Mutating a helical minibinder against an actinomycete cupin protein

The target, a cupin domain-containing protein from Actinomycetes (possibly one domain of it): MDVLSDVIAVMRTGRPSSNRLRLGSLGCYRFAPYDGAGFHVFLRGAGWLITGHGGPTPVGPGDVVLVPHGDAHVLSDSPRAEHAVPFETAVDEPDGPIDVLCGKYRLDRTRTHPVLARLPEVVHLPAQAGRHTGLRAAIDLLGGEVSGRRPGRDAAVSGLLDLLLVYMVRGWLDANAATGWPQALRDPTL

The starting binder, 66 residues long: MTYEEQRAALLERLATLQRAYKRVFWFGMEEMGGENREERVHAEMNRLQDQIDEVERQIRELDAAA

The predicted pose of the binder on its target:
């Protein structure tokens, strides 16, 4: 078993969950900090992900953003987080122009692997990167399952969320191959 | 009740259920104490989704009859 598989298997401590935001406008929504990791996929629409440290991250249609340390963040239709309201106050607009797939993972931070601790505050995988065909297929399948009520949905969503975590981290590592990350993951002493 | 009044009531119930679902999704593990927390969080999300589906069905039926 390779190091990435081992690290993810050791750190996950529970069943991940998903939610879909369908909105008339993105507005400015705050996501509270969480003991684990969270992600957002813009199926339709565009905006910014804003955290406390880095500058705002612009996100476009098809983009994936992972918040691997569970930091508080804002999704906003502007690069500023003014007048943010809790995201749970949002009311869905089924045919709205904004469609964001959200998920979160519970991770055991007491066994943090140094490689995962080095992930940035925000992992951004732009849609035009093109190298993430497995990730995009998993996102499409997850979107269908989250929106539907077919038998086996709970098992499919759980399995797809598990797969998606691997694909998001792998996608970032591939995009950062020149930084020595792939070599670090192959060294069992790290 | 008029069509408009019935529809407004269903939309208000739908909004209440949607907000409850989002709260359980993000805060359920922290807010729901006791044994089998993870299973109970996911069961509550499923229960709320069933109620959301039912209200959405009622809105579709109301609109089709209008």
């Amino acid at each position: 078993m390779d190091v990435l598989s081992d690290v993810i298997a050791v750190m996950r401590t529970g069943r991940p969950s998903s939610n879909r935001l369908r909105l008339g406008s993105l507005g400015c929504y705050r996501f509270a900090p969480y003991d684990g990791a969270g992600f957002h996929v813009f199926l339709r629409g565009a905006g910014w992900l804003i955290t406390g440290h880095g500058g705002p991250t612009p996100v476009g249609p098809g983009d994936v953003v992972l918040v691997p340390h569970g930091d508080a963040h804002v999704l906003s239709d502007s690069p500023r987080a003014e007048h943010a309201v809790p995201f749970e106050t949002a009311v869905d607009e089924p045919d709205g122009p904004i469609d964001v797939l959200c998920g979160k993972y519970r991770l055991d931070r007491t066994r943090t692997h140094p490689v995962l601790a080095r992930l940035p505050e925000v992992v951004h995988l732009p849609a035009q990167a093109g190298r993430h065909t497995g990730l995009r297929a998993a996102i499409d399948l997850l979107g269908g399952e989250v929106s539907g009520r077919r038998p086996g949905r709970d098992a499919a969503v759980s399995g797809l969320l598990d797969l998606l975590l691997v694909y998001m981290v792998r996608g970032w590592l591939d995009a950062n191959a020149a930084t020595g990350w792939p070599q670090a993951l192959r060294d069992p002493t790290l | 009740m008029t069509y408009e009044e019935q529809r407004a009531a269903l939309l208000e119930r739908l909004a209440t259920l949607q907000r409850a679902y989002k709260r359980v999704f993000w805060f359920g593990m922290e807010e729901m104490g006791g044994e089998n927390r993870e299973e109970r969080v996911h069961a509550e999300m499923n229960r709320l989704q069933d109620q959301i589906d039912e209200v959405e069905r009622q809105i579709r039926e109301l609109d089709a009859a209008a």

Binder helix 1 lay across the target strands bearing Ser17 to Leu21 and Cys102 to Arg106, and alongside target Phe87 to Asp92. Helix 2 reached target Arg15, Arg149 and Asp154. All structures and binding effects here, however reasonable they look, were computed and never measured. Each variant was made from the best design so far, called the reference, and compared with it.

1. K22Y/F27Y/E38M changed a lysine salt-bridged to target Asp92, a phenylalanine against target Ala32 and Glu88, and a glutamate hydrogen-bonded to the target's Arg15 backbone. Predicted affinity fell sharply, and the starting design remained the reference. No reliable binding mode emerged. Tyrosine cannot replace lysine's charge, which may have mattered, though the other mutations could share the blame.

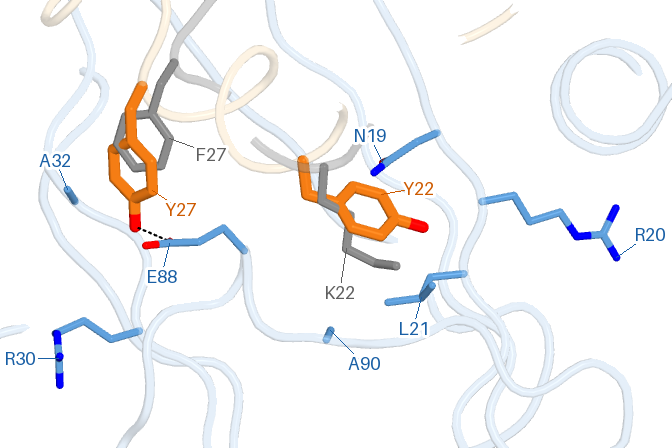
K22Y and F27Y near target Leu21, Ala32 and Glu88, with old side chains gray, new ones orange and target residues blue. In every panel, a dashed line is a polar contact in that particular model; some don't hold up in repeat predictions, and the text doesn't count them.

2. In R19Q/Y21F/M29D, the outgoing arginine had bonded to the target's Thr89 backbone, the tyrosine had rested on target Asn19, and the methionine on target Arg106. The variant ranked higher and became the reference. Binder Gln19 and Phe21 kept their predecessors' contacts, while Asp29 gained a hydrogen bond to target Tyr34 and salt bridges to target Lys104 and Arg106. A carboxylate between two basic side chains is the likeliest explanation, although it was not tested alone.

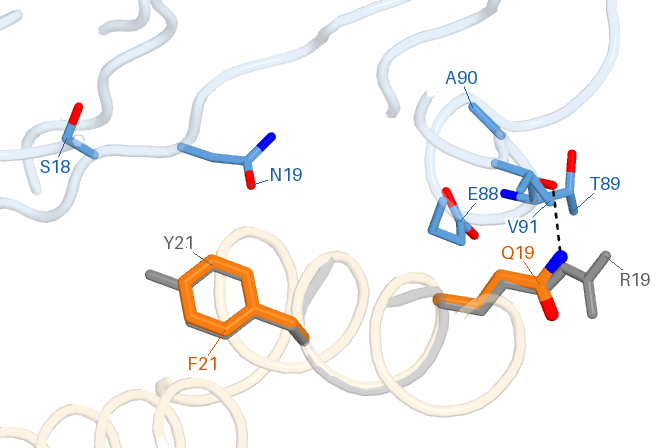
R19Q and Y21F beside target Asn19, Thr89 and Val91.

3. R23Q/E30D/D53N altered two binder residues at the fringe of the interface, plus an aspartate paired with target Arg149. Predicted binding was reduced, so variant 2 stayed. Binder Gln23 still only grazed the target and Asp30 made no lasting contact. Neutral Asn53 gave up the salt bridge, probably the main cost.

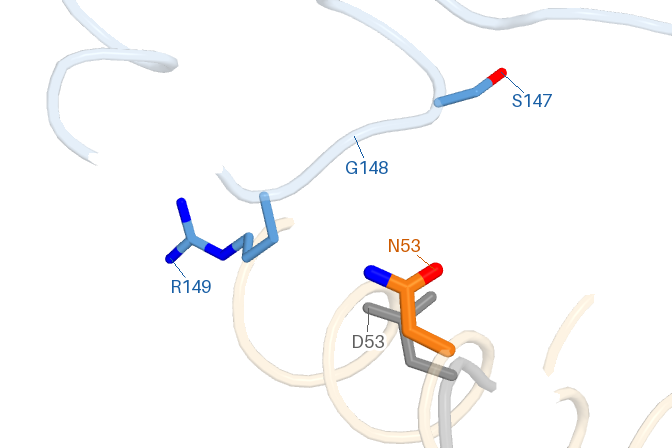
D53N next to target Arg149.

4. R23F/W26F/R37D/H42A replaced an arginine brushing target Glu88, a tryptophan lodged among target Phe31, Tyr34, His73, Phe87 and Lys104, an arginine near target Arg106, and a histidine bonded to target Arg15 and Pro16. By the model, this variant was much less likely to bind, and it was dropped. Binder Phe23 leaned on target Glu88 and Asp37 paired with target Arg106. However, Phe26, lacking the indole NH, lost the hydrogen bond to the target's Ala32 backbone, as well as the His73 contact. Binder Ala42 retained only a contact with target Arg15. Shrinking these two side chains presumably outweighed the gains.

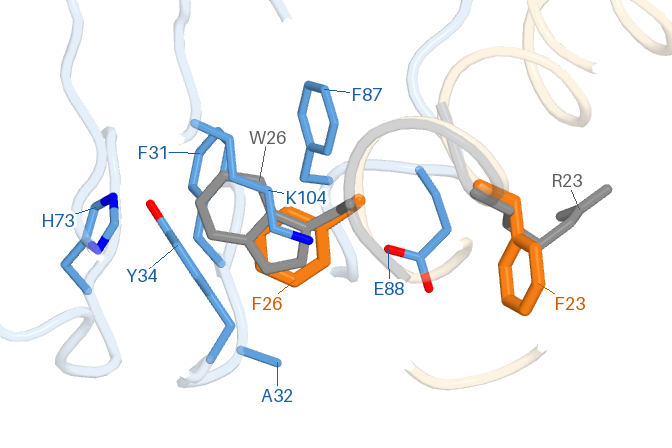
W26F and R23F with target Phe31, Ala32, His73, Phe87 and Glu88.

5. E12A/K22R/H42F changed a glutamate with no regular target partner, the lysine paired with target Asp92, and the histidine at target Arg15. Predicted binding was essentially unchanged, leaving variant 2 in place. Binder Arg22 kept the salt bridge and added hydrogen bonds to target Asn19 and the Arg20 backbone. Binder Phe42 lay against target Arg15, Ser17 and Arg106 without histidine's hydrogen bonds. A few other contacts disappeared, including binder Asn46 with target Asp154, so gains and losses may have cancelled.

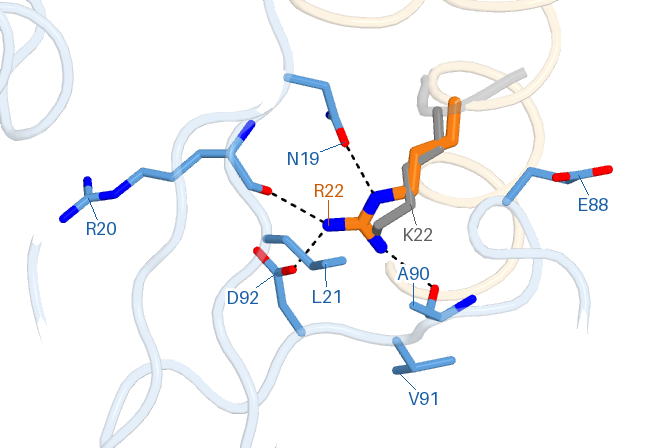
K22R among target Asn19, Arg20, Ala90 and Asp92.

6. K22R/F27L/E39K/H42F repeated two of those mutations and also replaced the phenylalanine on target Ala32 and Glu88 and a glutamate away from the target. Predicted affinity rose, and all four were carried into the new reference. Binder Arg22 and Phe42 made much the same contacts as in variant 5, Leu27 kept only target Glu88, and Gln19 now also reached target Val91. Binder Lys39 found no partner. The comparison with variant 5 points toward F27L, E39K or keeping binder Glu12, but the contacts offer no clear explanation.

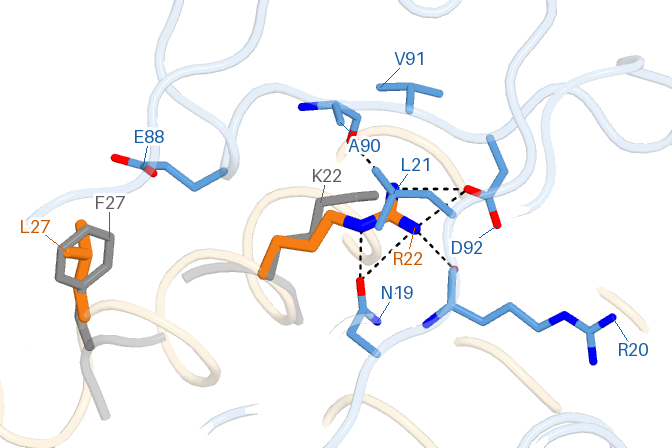
K22R and F27L near target Asn19, Glu88 and Asp92.

7. None of the binder residues replaced in E12A/E35P/K39E touched the target consistently. The variant ranked level with the reference and was not kept. The new residues, including the loop proline, also stayed clear of the target. Since reversing position 39 and removing Glu12 had no evident cost here, F27L looks the better candidate for the previous gain, though only indirectly.

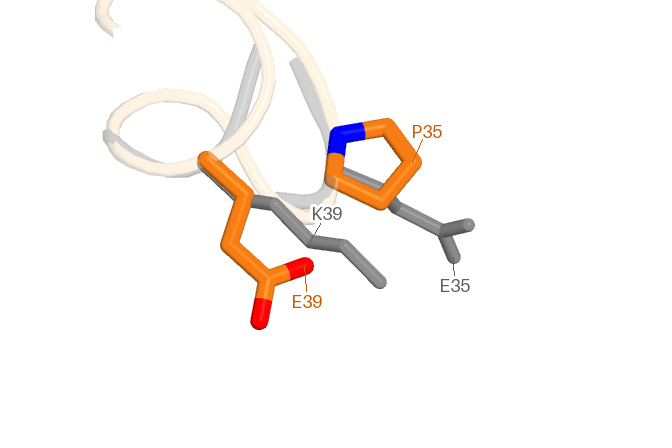
K39E and E35P, with no target residue close enough to draw.

8. E12A/N46D/R47E changed two binder residues outside the interface and an asparagine that by now only skimmed target Asp154. Predicted affinity held about steady, and variant 6 remained the reference. Binder Asp46 put a negative charge near target Asp154, but any repulsion seems to have been small at this edge of the site.

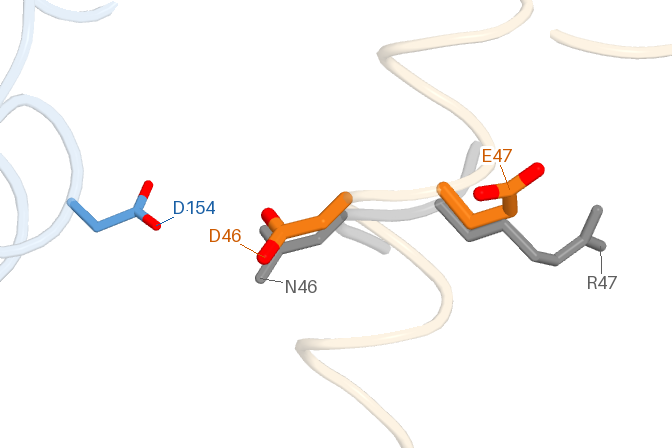
N46D and R47E, with target Asp154.

9. R22M/F25L/W26R/F42N replaced the arginine paired with target Asp92, the phenylalanine spanning target Ser17 to Asn19 and Cys102 to Lys104, the tryptophan by target Phe31, and the phenylalanine on target Arg15. The variant ranked far lower and was discarded. The model could not place it with confidence. Removing three aromatic rings and a charged anchor probably left too little complementary surface, though their shares cannot be separated.

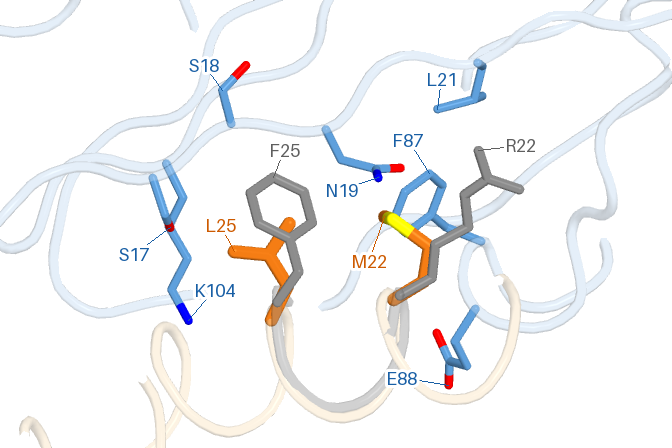
R22M and F25L laid onto the reference pose, near target Asn19, Phe87 and Lys104.

10. Q19H/F21Y/R23I/F25L changed binder residues touching target Thr89, Asn19 and Glu88, respectively, along with the phenylalanine lying across both strands. Predicted binding was greatly reduced, and nothing was carried forward. Binder His19 shifted its hydrogen bond to the target's Glu88 backbone, Tyr21 made only glancing contact, and Ile23 stayed on target Glu88. Binder Leu25 reached just Ser17 and Asn19 of the target, while Arg22 and Trp26 each lost a hydrogen bond. Leucine probably could not cover the ring's broad footprint, loosening its neighbors too.

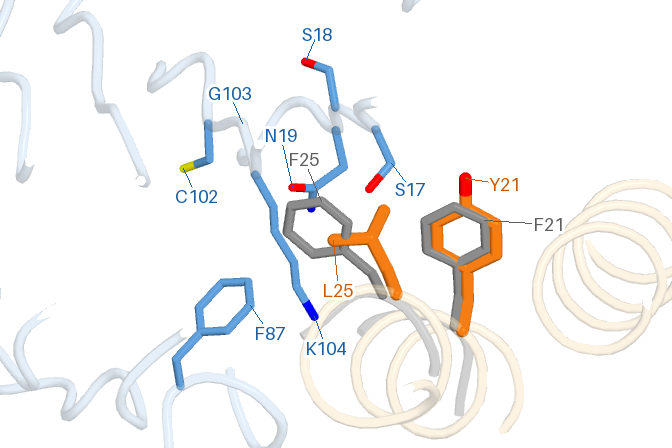
F25L and F21Y against target Ser17, Asn19, Phe87 and Cys102 to Lys104.

11. R22N/D29E/N46D involved the arginine bridging to target Asp92, the aspartate held by target Tyr34, Lys104 and Arg106, and the asparagine near target Asp154. The model judged this variant less likely to bind, so the reference stood. Binder Asn22 still bonded to target Asn19 and Ala90 but lost Leu21, Arg20 and Asp92. Binder Glu29 kept only target Arg106, suggesting that length matters there as well as charge. N46D had been tolerated in variant 8, making the other two mutations the likelier causes.

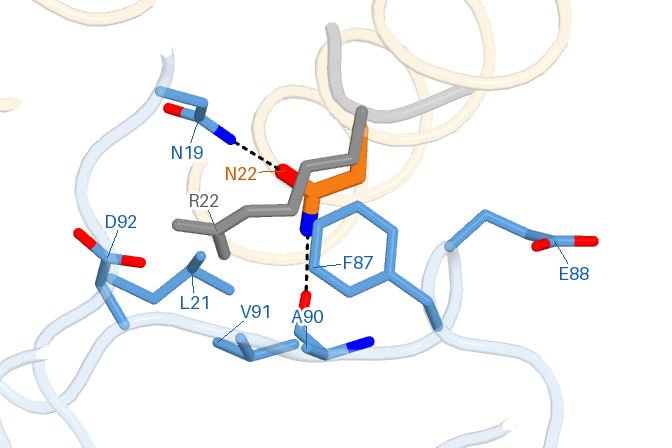
R22N amid target Asn19, Leu21, Ala90 and Asp92.

12. A15Y/Q18R/R22F/R23N altered an alanine against target Val91, a glutamine bonded to the target's Asp92 backbone, and the arginines at target Asp92 and Glu88. Predicted affinity dropped steeply, and the variant was set aside. No dependable complex was obtained. Phenylalanine cannot supply the polar bonds of binder Arg22, and tyrosine may have been too bulky at position 15.

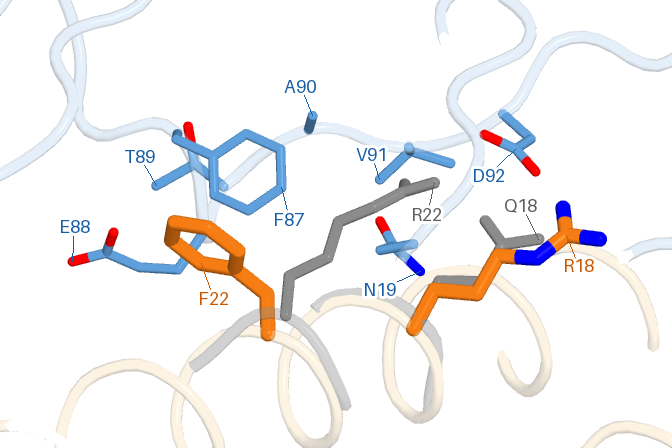
R22F and Q18R laid onto the reference pose, by target Asn19 and Phe87 to Asp92.

13. Q18L/Q19N/M45T replaced the two glutamines bonded to the target backbone at Asp92 and Thr89, and a methionine resting on target Ser17. This variant ranked well below the reference, which was retained. Its placement on the target was uncertain. Leucine has no side-chain hydrogen-bonding group, and asparagine and threonine are shorter than the residues they replaced, so all three contacts may have suffered.

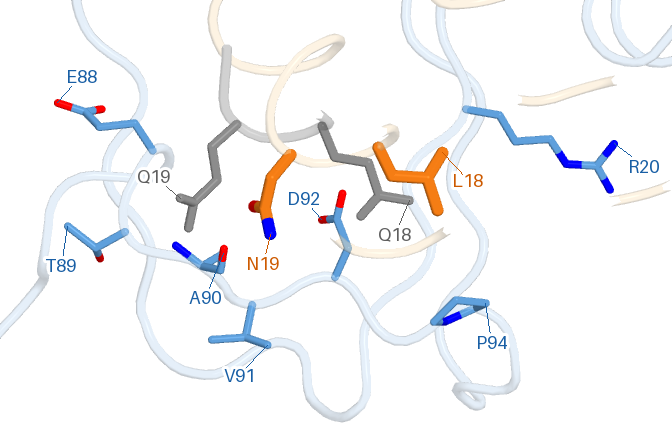
Q19N and Q18L alongside target Thr89, Val91 and Asp92.

14. Q19N/R22V/D29E/E38T changed the binder's partners for target Thr89, Asp92, Lys104 and Arg15, respectively. By the model, binding became far less likely, and variant 6 stayed. No trustworthy arrangement was found, so the cause is a matter of inference. Valine lacks arginine's reach and charge, and Q19N and D29E had each appeared in a lower-ranking variant before.

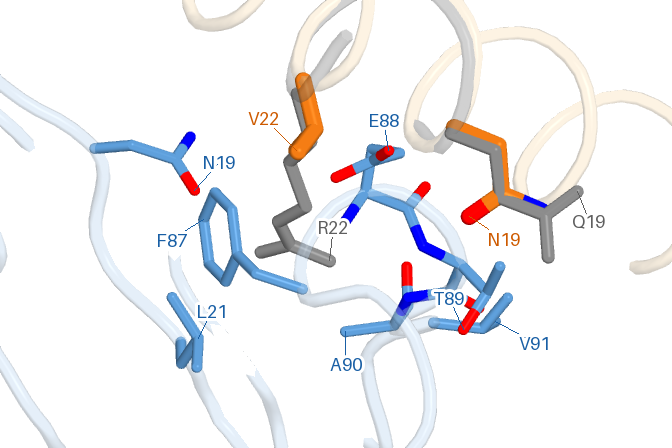
R22V and Q19N laid onto the reference pose, near target Leu21, Phe87 and Thr89.

15. E35P/K39E/N46D combined mutations at two binder positions off the interface with one at the asparagine skirting target Asp154. Predicted binding hardly moved, and the reference was kept. Binder Pro35 and Glu39 had no stable partners and Asp46 again sat near the like charge, consistent with variants 7 and 8.

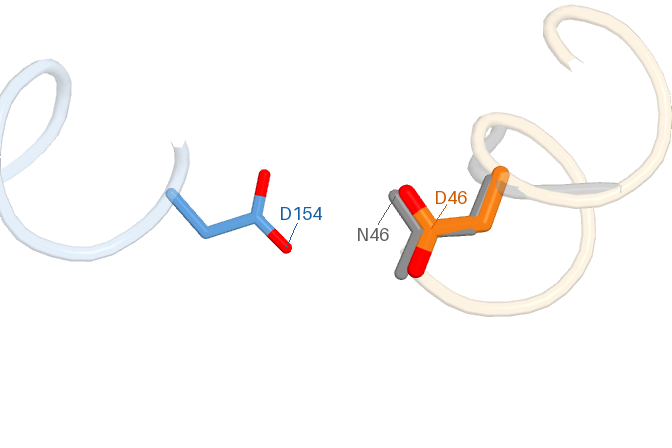
N46D close to target Asp154.

The best design was variant 6, carrying R19Q/Y21F/K22R/F27L/M29D/E39K/H42F. It ranked far above the start, with a confidently predicted interface.

Its sequence: MTYEEQRAALLERLATLQQAFRRVFWLGDEEMGGENREKRVFAEMNRLQDQIDEVERQIRELDAAA

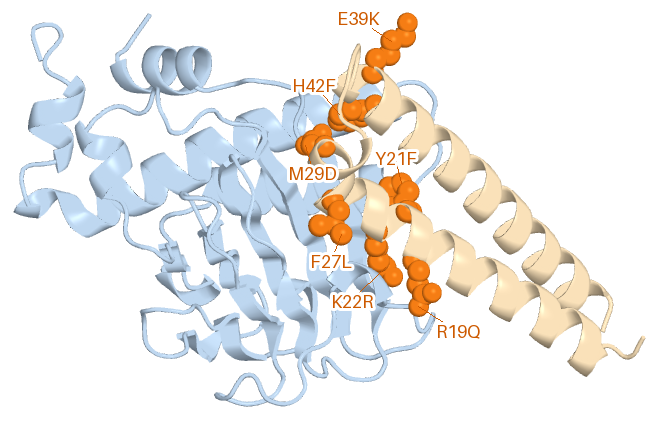
The whole final complex, with the target pale blue, the binder pale orange and side chains that differ from the start as orange spheres.

For this target, the predictions favor an aromatic center on helix 1, flanked by well-matched charges. The center is binder Phe25, spread across the target strands, and Trp26, which sits by target Phe31 and Phe87 and bonds to the Ala32 backbone. On one side, position 22 calls for a long basic side chain, arginine or lysine, to reach target Asp92. On the other, position 29 suits aspartate, which engaged target Tyr34, Lys104 and Arg106 together.

The favored supporting residues are glutamines at binder positions 18 and 19 for the target backbone, and leucine at 27. On helix 2, they are Glu38 and a ring at 42 by target Arg15, with Asp50 and Asp53 at target Arg149. Binder positions 12, 35, 39, 46 and 47 tolerated the substitutions tried. Because mutations always came in groups, each assignment is an inference, but the predictions argue against smaller side chains at 25 and 26, uncharged ones at 22 and 53, and lengthening Asp29 to glutamate.